The starting design was a minibinder of 82 residues, modelled with its second and third helices against the target, protein-N(pi)-phosphohistidine--D-fructose phosphotransferase from Vibrionaceae. All structures here were predicted, and each effect on binding was a computational judgment of the modelled interface, never a measurement.

Target sequence: MKVVAITACHTGIAHCYMAADRLVEAARTLNIQIKVETQGAMGIENKISEREFDSADHILLATEITPSESDRYAGKTLTITSVQEAINHPIALLKKFK

Starting binder: SKKKKIKQARKVIKKGMKLVKKLAKKLGKKKIEKMVEEELSEMVEQELEEIEEEDDDDDEPLERLMQLVFKILKKLIKLLAQ

Co-folded model of the target and the binder:
């Protein structure tokens, strides 16, 4: 099972990177393949391609704002949550996809 | 002991944050100074308290927090250099 996720937040430096780190560790624990793009103070990092969005089984947006370059997943089914939820309950979030 | 490791980690983290905050202040980067003082500092204290409440000998959560914090501090230094 492959998951792609974007973490993006208003402040742009601590919470989005912590959420990404937490999602990666939770996915490792659950044996889920994940790629996490961050959109923060450094711009887009670990960018997910349109092909990667097309091939993913689940798309997770952990965000307080609309992510940049959203056309990459236009028309696709999304799971939307907050950055804080991804920080606090990353395992519970990813378990919903199993 | 885990409490001693947490105390040492808190000291190291606070020193790194203080250095970056001081540099941001000198360069007139008020937004970055606030990010360190408010957002990052609050996150670090909350995470250290959660690690301390886990009454076990597992050092992995503390090591992960240290790595994350210094990754963030490196990113802030890059922003200050722009």
């Amino acid at each position: 099972m492959k998951v792609v996720a974007i973490t993006a937040c208003h402040t742009g430096i601590a919470h989005c990177y912590m959420a990404a780190d937490r999602l990666v560790e939770a996915a490792r624990t659950l044996n889920i393949q994940i790629k996490v793009e961050t959109q923060g103070a450094m711009g887009i990092e670990n960018k997910i391609s349109e092909r990667e969005f097309d091939s993913a089984d689940h798309i997770l947006l952990a965000t307080e704002i609309t992510p940049s370059e959203s056309d990459r997943y236009a028309g696709k089914t999304l799971t939307i949550t907050s950055v804080q939820e991804a920080i606090n309950h990353p395992i519970a979030l990813l378990k919903k996809f199993k | 002991s885990k409490k001693k490791k947490i105390k040492q980690a808190r000291k190291v983290i606070k020193k790194g944050m203080k250095l970056v905050k001081k540099l941001a202040k000198k360069l007139g980067k008020k937004k970055i100074e606030k990010m360190v003082e408010e957002e990052l500092s609050e996150m670090v204290e909350q995470e250290l308290e959660e690690i301390e409440e886990e009454d076990d000998d597992d050092d992995e959560p503390l090591e992960r927090l240290m790595q994350l914090v210094f990754k963030i501090l490196k990113k802030l230094i890059k922003l200050l250099a722009q």

From the binder's second helix, M35 lay against target I13, E39 hydrogen-bonded to the backbone of target A14 and H15, and M43 and E47 met target M18, with E47 also forming a salt bridge to target R22. From the third helix, L68, I72, K75, L76, K78 and L79 covered a largely nonpolar surface made of target I13, A14, Y17, M18 and M42. Further salt bridges joined binder E60, R64 and K75 to target R28, E25 and E45, respectively. All edits below were to the binder.

## Variant 1: I72V+L76Q

The calculation disfavored I72V+L76Q relative to the start. In the third helix, I72 had rested on target A14 and L76 on target I13, but the variant could not be placed reliably. A shorter side chain and a polar amide may both have covered this patch less well, though their effects could not be separated.

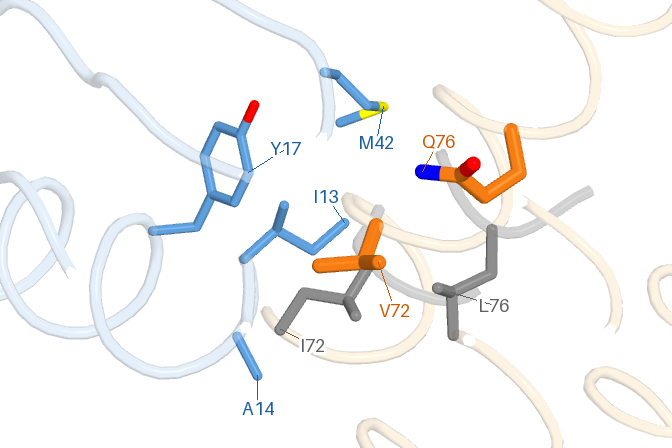
I72V+L76Q near target I13, A14, Y17 and M42, with old side chains in gray, new ones in orange and target residues in blue. Only one of the repeated predictions is pictured each time, with dashes for its possible hydrogen bonds; the discussion ignores those that don't recur across predictions.

## Variant 2: L40F

L40F was favored by the calculation and became the running best. Leucine and phenylalanine alike only grazed target A14 from the second helix, so the contacts did not explain the gain.

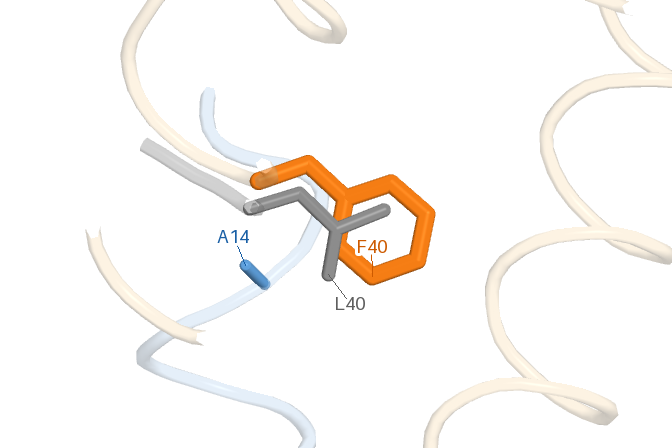
L40F beside target A14.

## Variant 3: K78M

K78M was disfavored against the running best. Methionine touched target M42 as lysine had, and elsewhere binder E60 no longer sat near the like-charged target E25. Neither observation accounted for the decline.

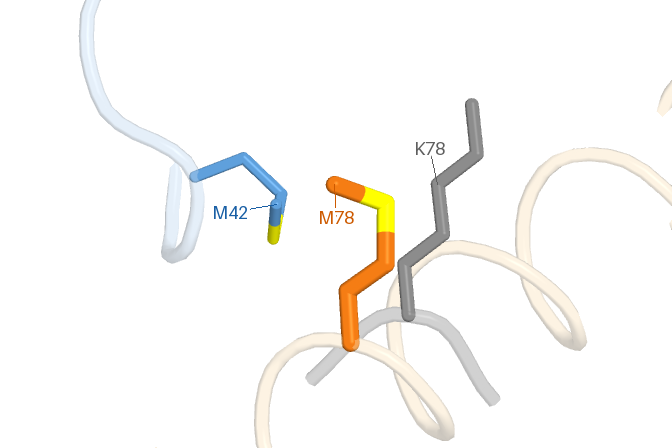
K78M beside target M42.

## Variant 4: E39D

The calculation strongly disfavored E39D. Glutamate had hydrogen-bonded to the backbone of target I13, A14 and H15, where a loop runs into a helix, and to the H15 side chain. Exposed backbone NH groups at a helix start generally suit a carboxylate. Aspartate kept that group on a shorter arm, yet in this background no dependable pose emerged.

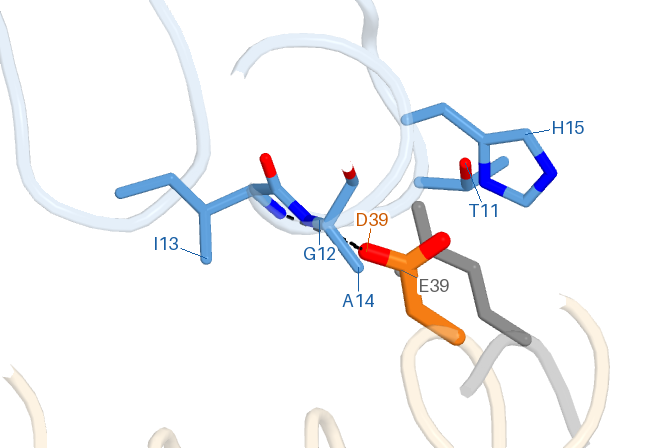
E39D with target T11, G12, I13, A14 and H15.

## Variant 5: E47M

E47M was disfavored by the calculation. Glutamate had leaned on target M18 and paired with target R22. Methionine could not form that salt bridge, which may have mattered in this design, but its placement was too uncertain to tell.

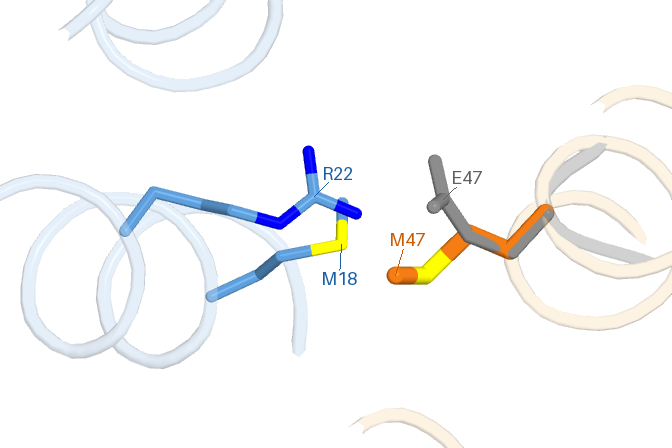
E47M near target M18 and R22, with the variant overlaid on the earlier design's pose.

## Variant 6: M35I

M35I was heavily disfavored. The flexible methionine had reached from the second helix to target I13, and with isoleucine the binding mode became unclear. Both are nonpolar, so the shorter, branched shape may have been the difficulty.

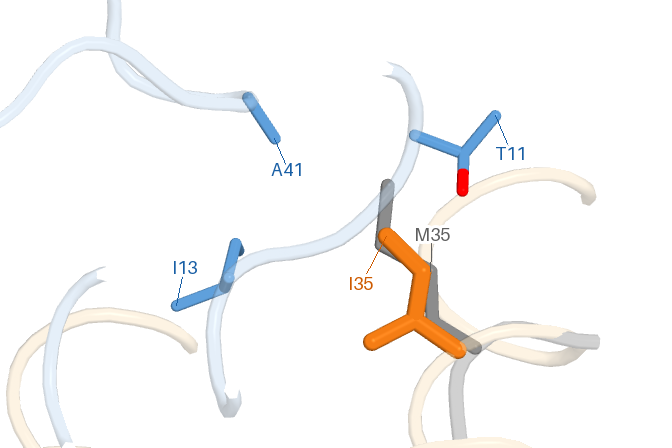
M35I with target T11, I13 and A41.

## Variant 7: E39D+K71F

The calculation favored E39D+K71F, and both edits entered the running best. D39 retained the hydrogen bonds to target I13, A14 and H15. In the third helix, K71 had made no steady contact, whereas F71 lay against target Y17. Binder M35, F40 and I72 also gained contact with target A41, A14 and Y17, respectively.

Only K71F distinguished this design from variant 4, suggesting that the ring's hold on Y17 helped seat the binder so that aspartate could reach its partners.

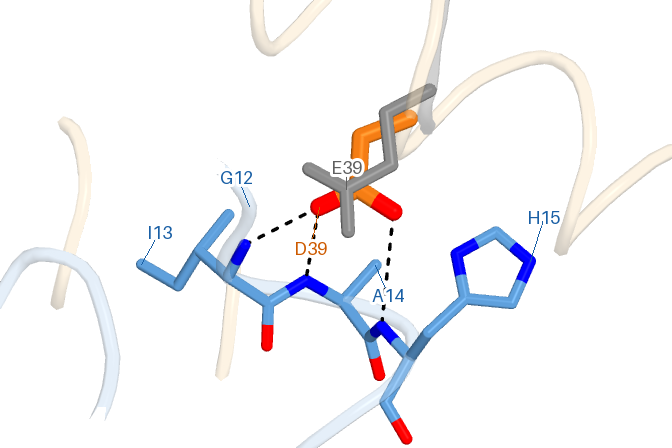
The E39D edit with target G12, I13, A14 and H15.

## Variant 8: M43Y

M43Y was disfavored by a wide margin. Methionine had fitted against target A14 and M18 in the middle of the interface, and tyrosine left the complex without a convincing arrangement. Its rigid, hydroxyl-bearing ring was perhaps too bulky there.

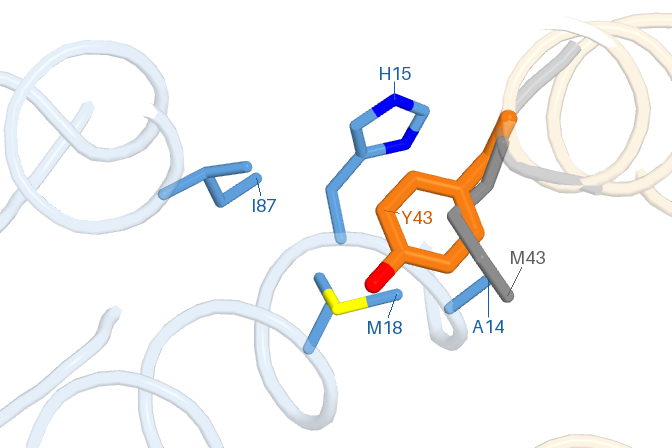
M43Y near target A14, H15, M18 and I87, with the variant overlaid on the earlier design's pose.

## Variant 9: D39E

D39E, a return to glutamate, was disfavored. It still bonded to target A14 and H15 but lost the hydrogen bond to the I13 backbone and the contact with G12, while binder M35 left target A41. With F71 present, the shorter acid apparently fitted the loop better, the reverse of the preference without it.

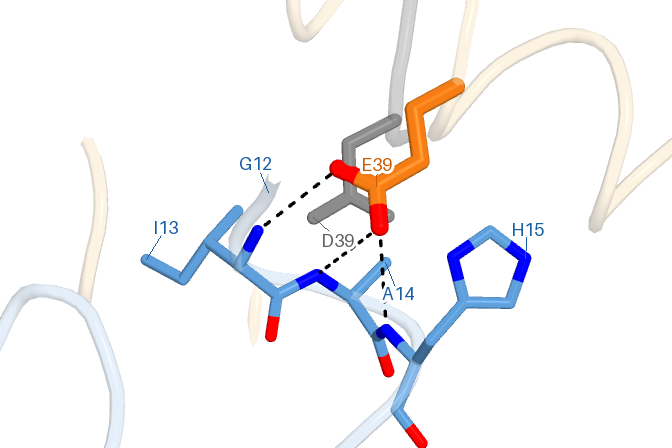
D39E with target G12, I13, A14 and H15.

## Variant 10: D39V+L65Y

The calculation weighed heavily against D39V+L65Y, and gave no trustworthy pose. Valine could not accept the hydrogen bonds that D39 had received from the target backbone, a plausible cause. However, tyrosine also added bulk where L65 had only brushed target M18, so neither edit could be blamed alone.

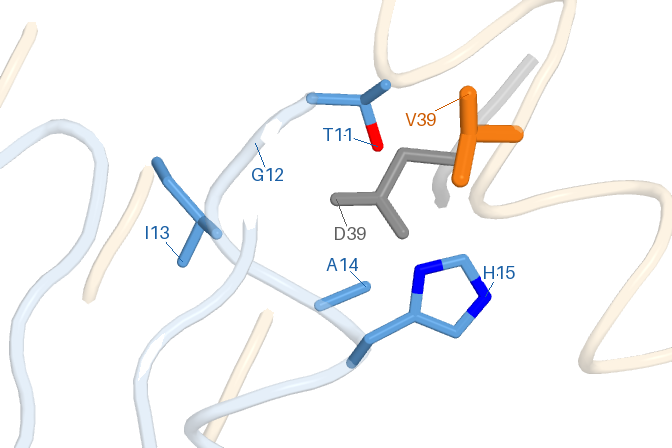
The D39V edit with target T11, G12, I13, A14 and H15.

## Variant 11: L79G

L79G was strongly disfavored. Near the end of the third helix, leucine had covered target A41 and M42, whereas glycine scarcely reached M42. Binder F40 also lost target A14, and K75 lost M42. Removing the side chain probably loosened the surrounding fit, and glycine tends to destabilize helices as well.

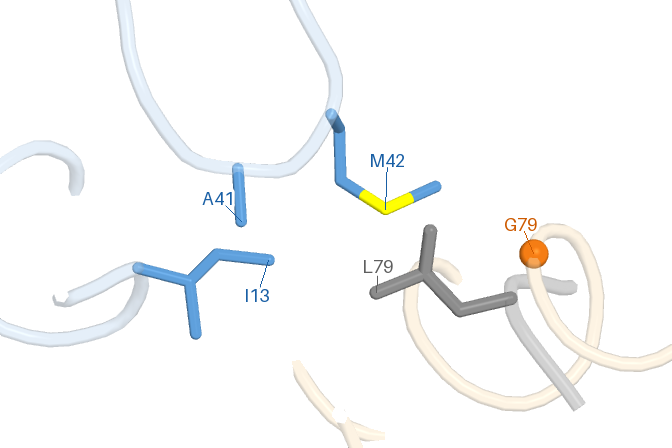
L79G with target I13, A41 and M42.

## Variant 12: F40G+K75H

F40G+K75H was sharply disfavored by the calculation and had no well-defined placement. Glycine removed the ring that had met target A14. Histidine, short and mostly neutral, replaced a lysine that had stretched along target Y17 and M42 to pair with E45. Either loss could have been responsible.

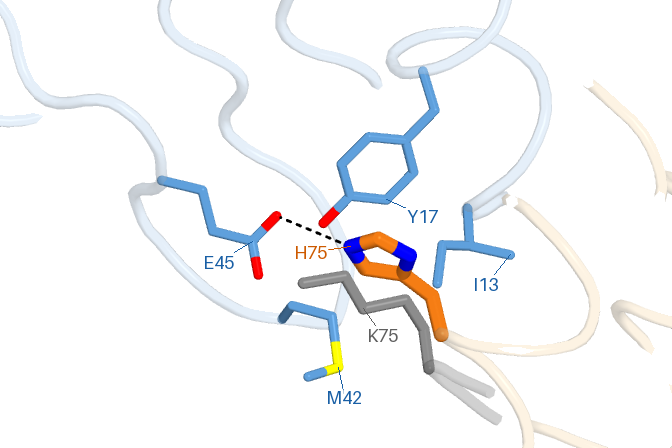
The K75H edit with target I13, Y17, M42 and E45.

## Variant 13: E60Y

The calculation strongly disfavored E60Y. In the running best, E60 in the third helix lay close to target E25, so removing its charge might have eased repulsion. Instead the pose became unreliable, which the contacts did not explain.

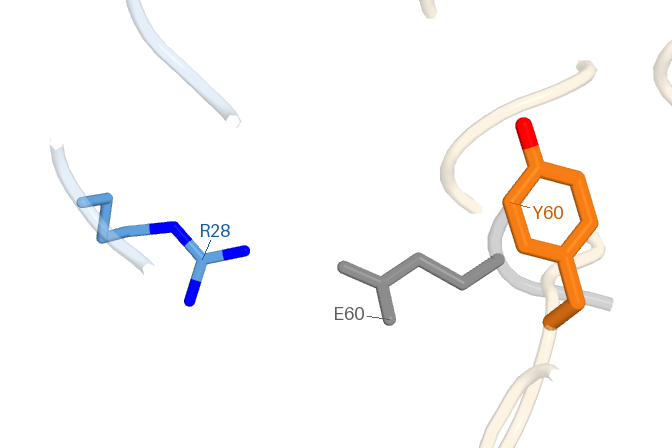
E60Y near target R28, with the variant overlaid on the earlier design's pose.

## Variant 14: E47M

E47M was strongly favored this time and joined the running best. Methionine gave up the salt bridge to target R22 but stayed against target M18, which binder Q46 now also touched. The same edit had been disfavored before D39 and F71 were present. Perhaps they held the binder well enough that nonpolar cover for M18 became worth more than the charge pair.

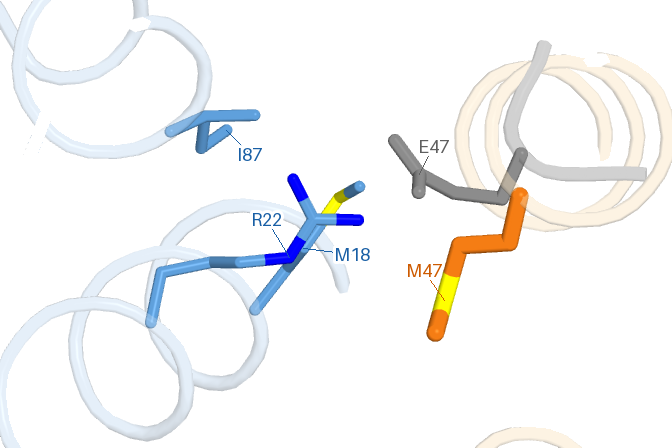
E47M with target M18, R22 and I87.

## Variant 15: K75E

K75E was heavily disfavored against the new running best, and its position on the target was unresolved. Lysine had lain along target Y17 and M42 and paired with E45. Reversing the charge probably turned that attraction into repulsion.

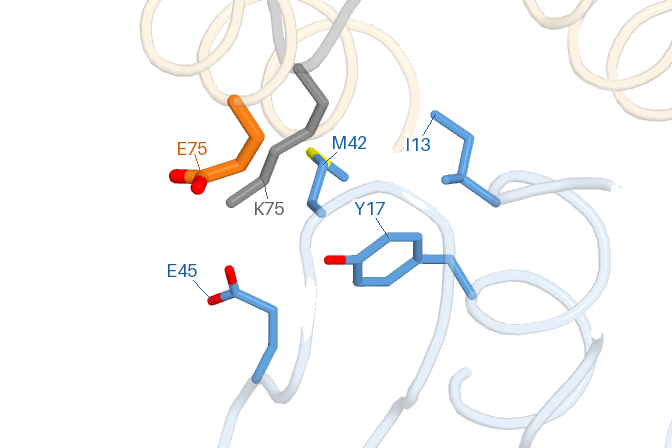
K75E with target I13, Y17, M42 and E45.

## Variant 16: L76K

The calculation disfavored L76K by a large margin, with no credible pose. Leucine had sat against target I13, a nonpolar neighbor that could not compensate a buried charge. This agreed with variant 1, which included a polar residue at the same position.

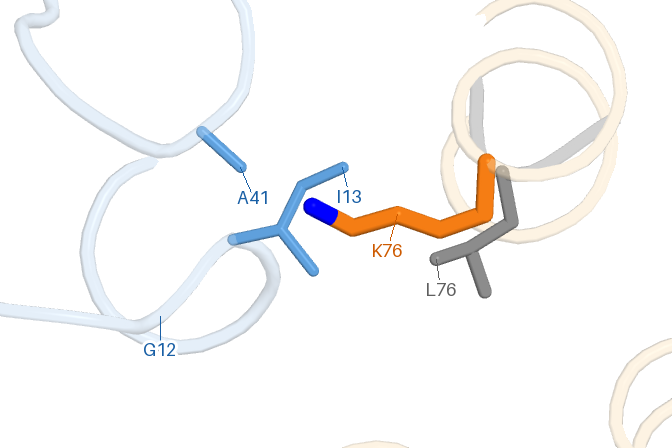
L76K near target G12, I13 and A41, with the variant overlaid on the earlier design's pose.

## Variant 17: K75R

K75R was disfavored, although less severely than the charge reversal. Arginine preserved the contacts with target Y17 and M42 and the salt bridge to E45, and added a hydrogen bond to Y17. The contacts therefore did not explain the decline, though the broader guanidinium group may have fitted less comfortably.

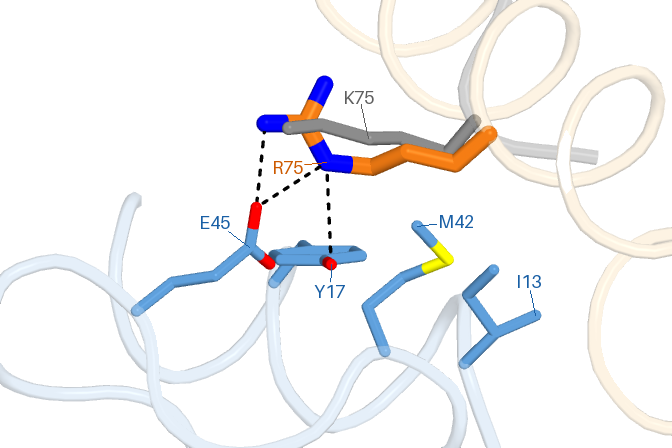
K75R with target I13, Y17, M42 and E45.

## Variant 18: F71Y

F71Y was strongly disfavored by the calculation. The ring still met target Y17, but binder L76 lost touch with target I13. The added hydroxyl may have shifted the third helix, although the visible change was small for so large an effect.

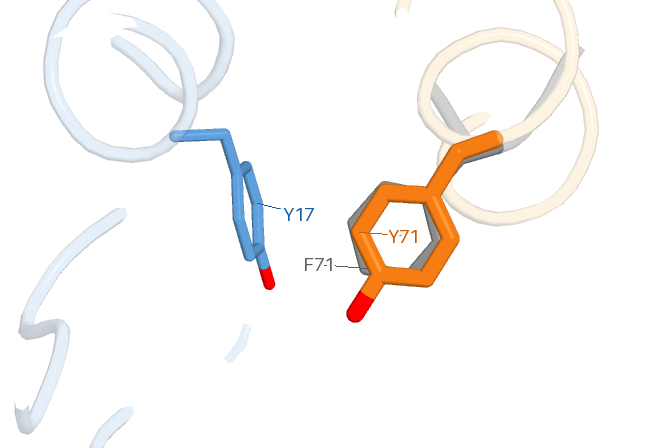
F71Y beside target Y17.

## Variant 19: L79Y

The calculation came down strongly against L79Y. Tyrosine kept target M42 but lost A41. Binder M35 traded target A41 for G12, L76 traded target I13 for M42, and K75 drew closer to target E45. The larger ring seemed to rearrange this end of the interface, so leucine suited the position better than either a larger side chain or none.

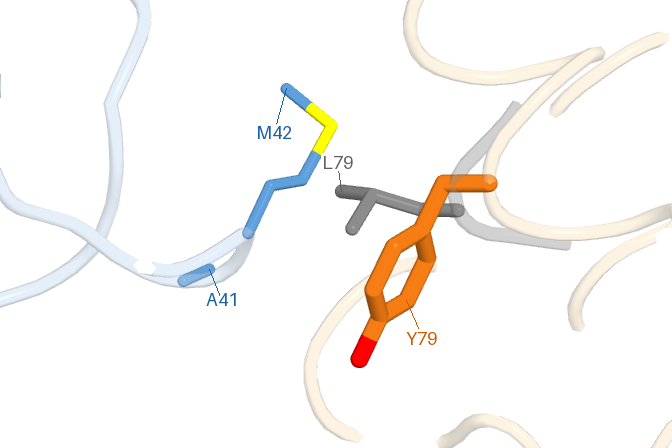
L79Y near target A41 and M42, with the old binder overlaid on the new pose.

## The final design

The best design overall was variant 14, carrying E39D+L40F+E47M+K71F. The calculation strongly favored it over the start and placed it with confidence. In this model, binder E50 formed a salt bridge with target R22, and binder Q46 hydrogen-bonded to target N88.

Final binder: SKKKKIKQARKVIKKGMKLVKKLAKKLGKKKIEKMVEEDFSEMVEQMLEEIEEEDDDDDEPLERLMQLVFFILKKLIKLLAQ

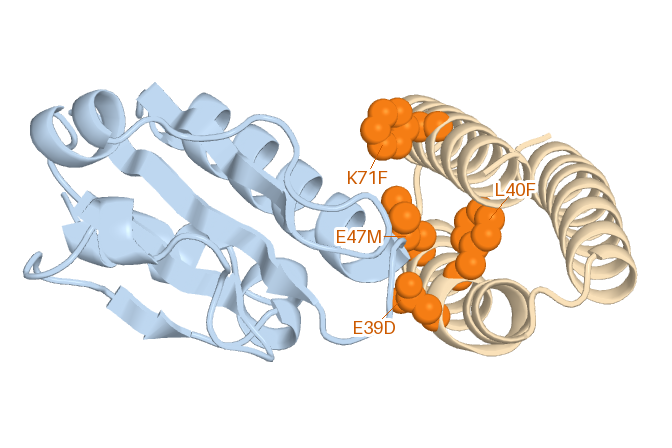
The whole final complex, with the target in pale blue, the binder in pale orange and side chains that differ from the start as orange spheres.

## What the predictions favored

The predictions favored a carboxylate at binder position 39, facing the backbone of target I13, A14 and H15, and a lysine at binder position 75, running past target Y17 and M42 to E45. Around these polar anchors they favored closely fitted nonpolar side chains: binder M35 and L76 on target I13, F40 and M43 on A14, M43 and M47 on M18, F71 on Y17, and L79 on A41 and M42.

The changes to avoid were tyrosine at binder positions 43, 60, 71 or 79, isoleucine at 35, glycine at 79, lysine at 76 and an acid at 75. Even arginine at 75 and methionine at 78 fell short of lysine. Some preferences depended on the rest of the binder: aspartate at 39 was favored only alongside F71, and methionine at 47 only once both were in place.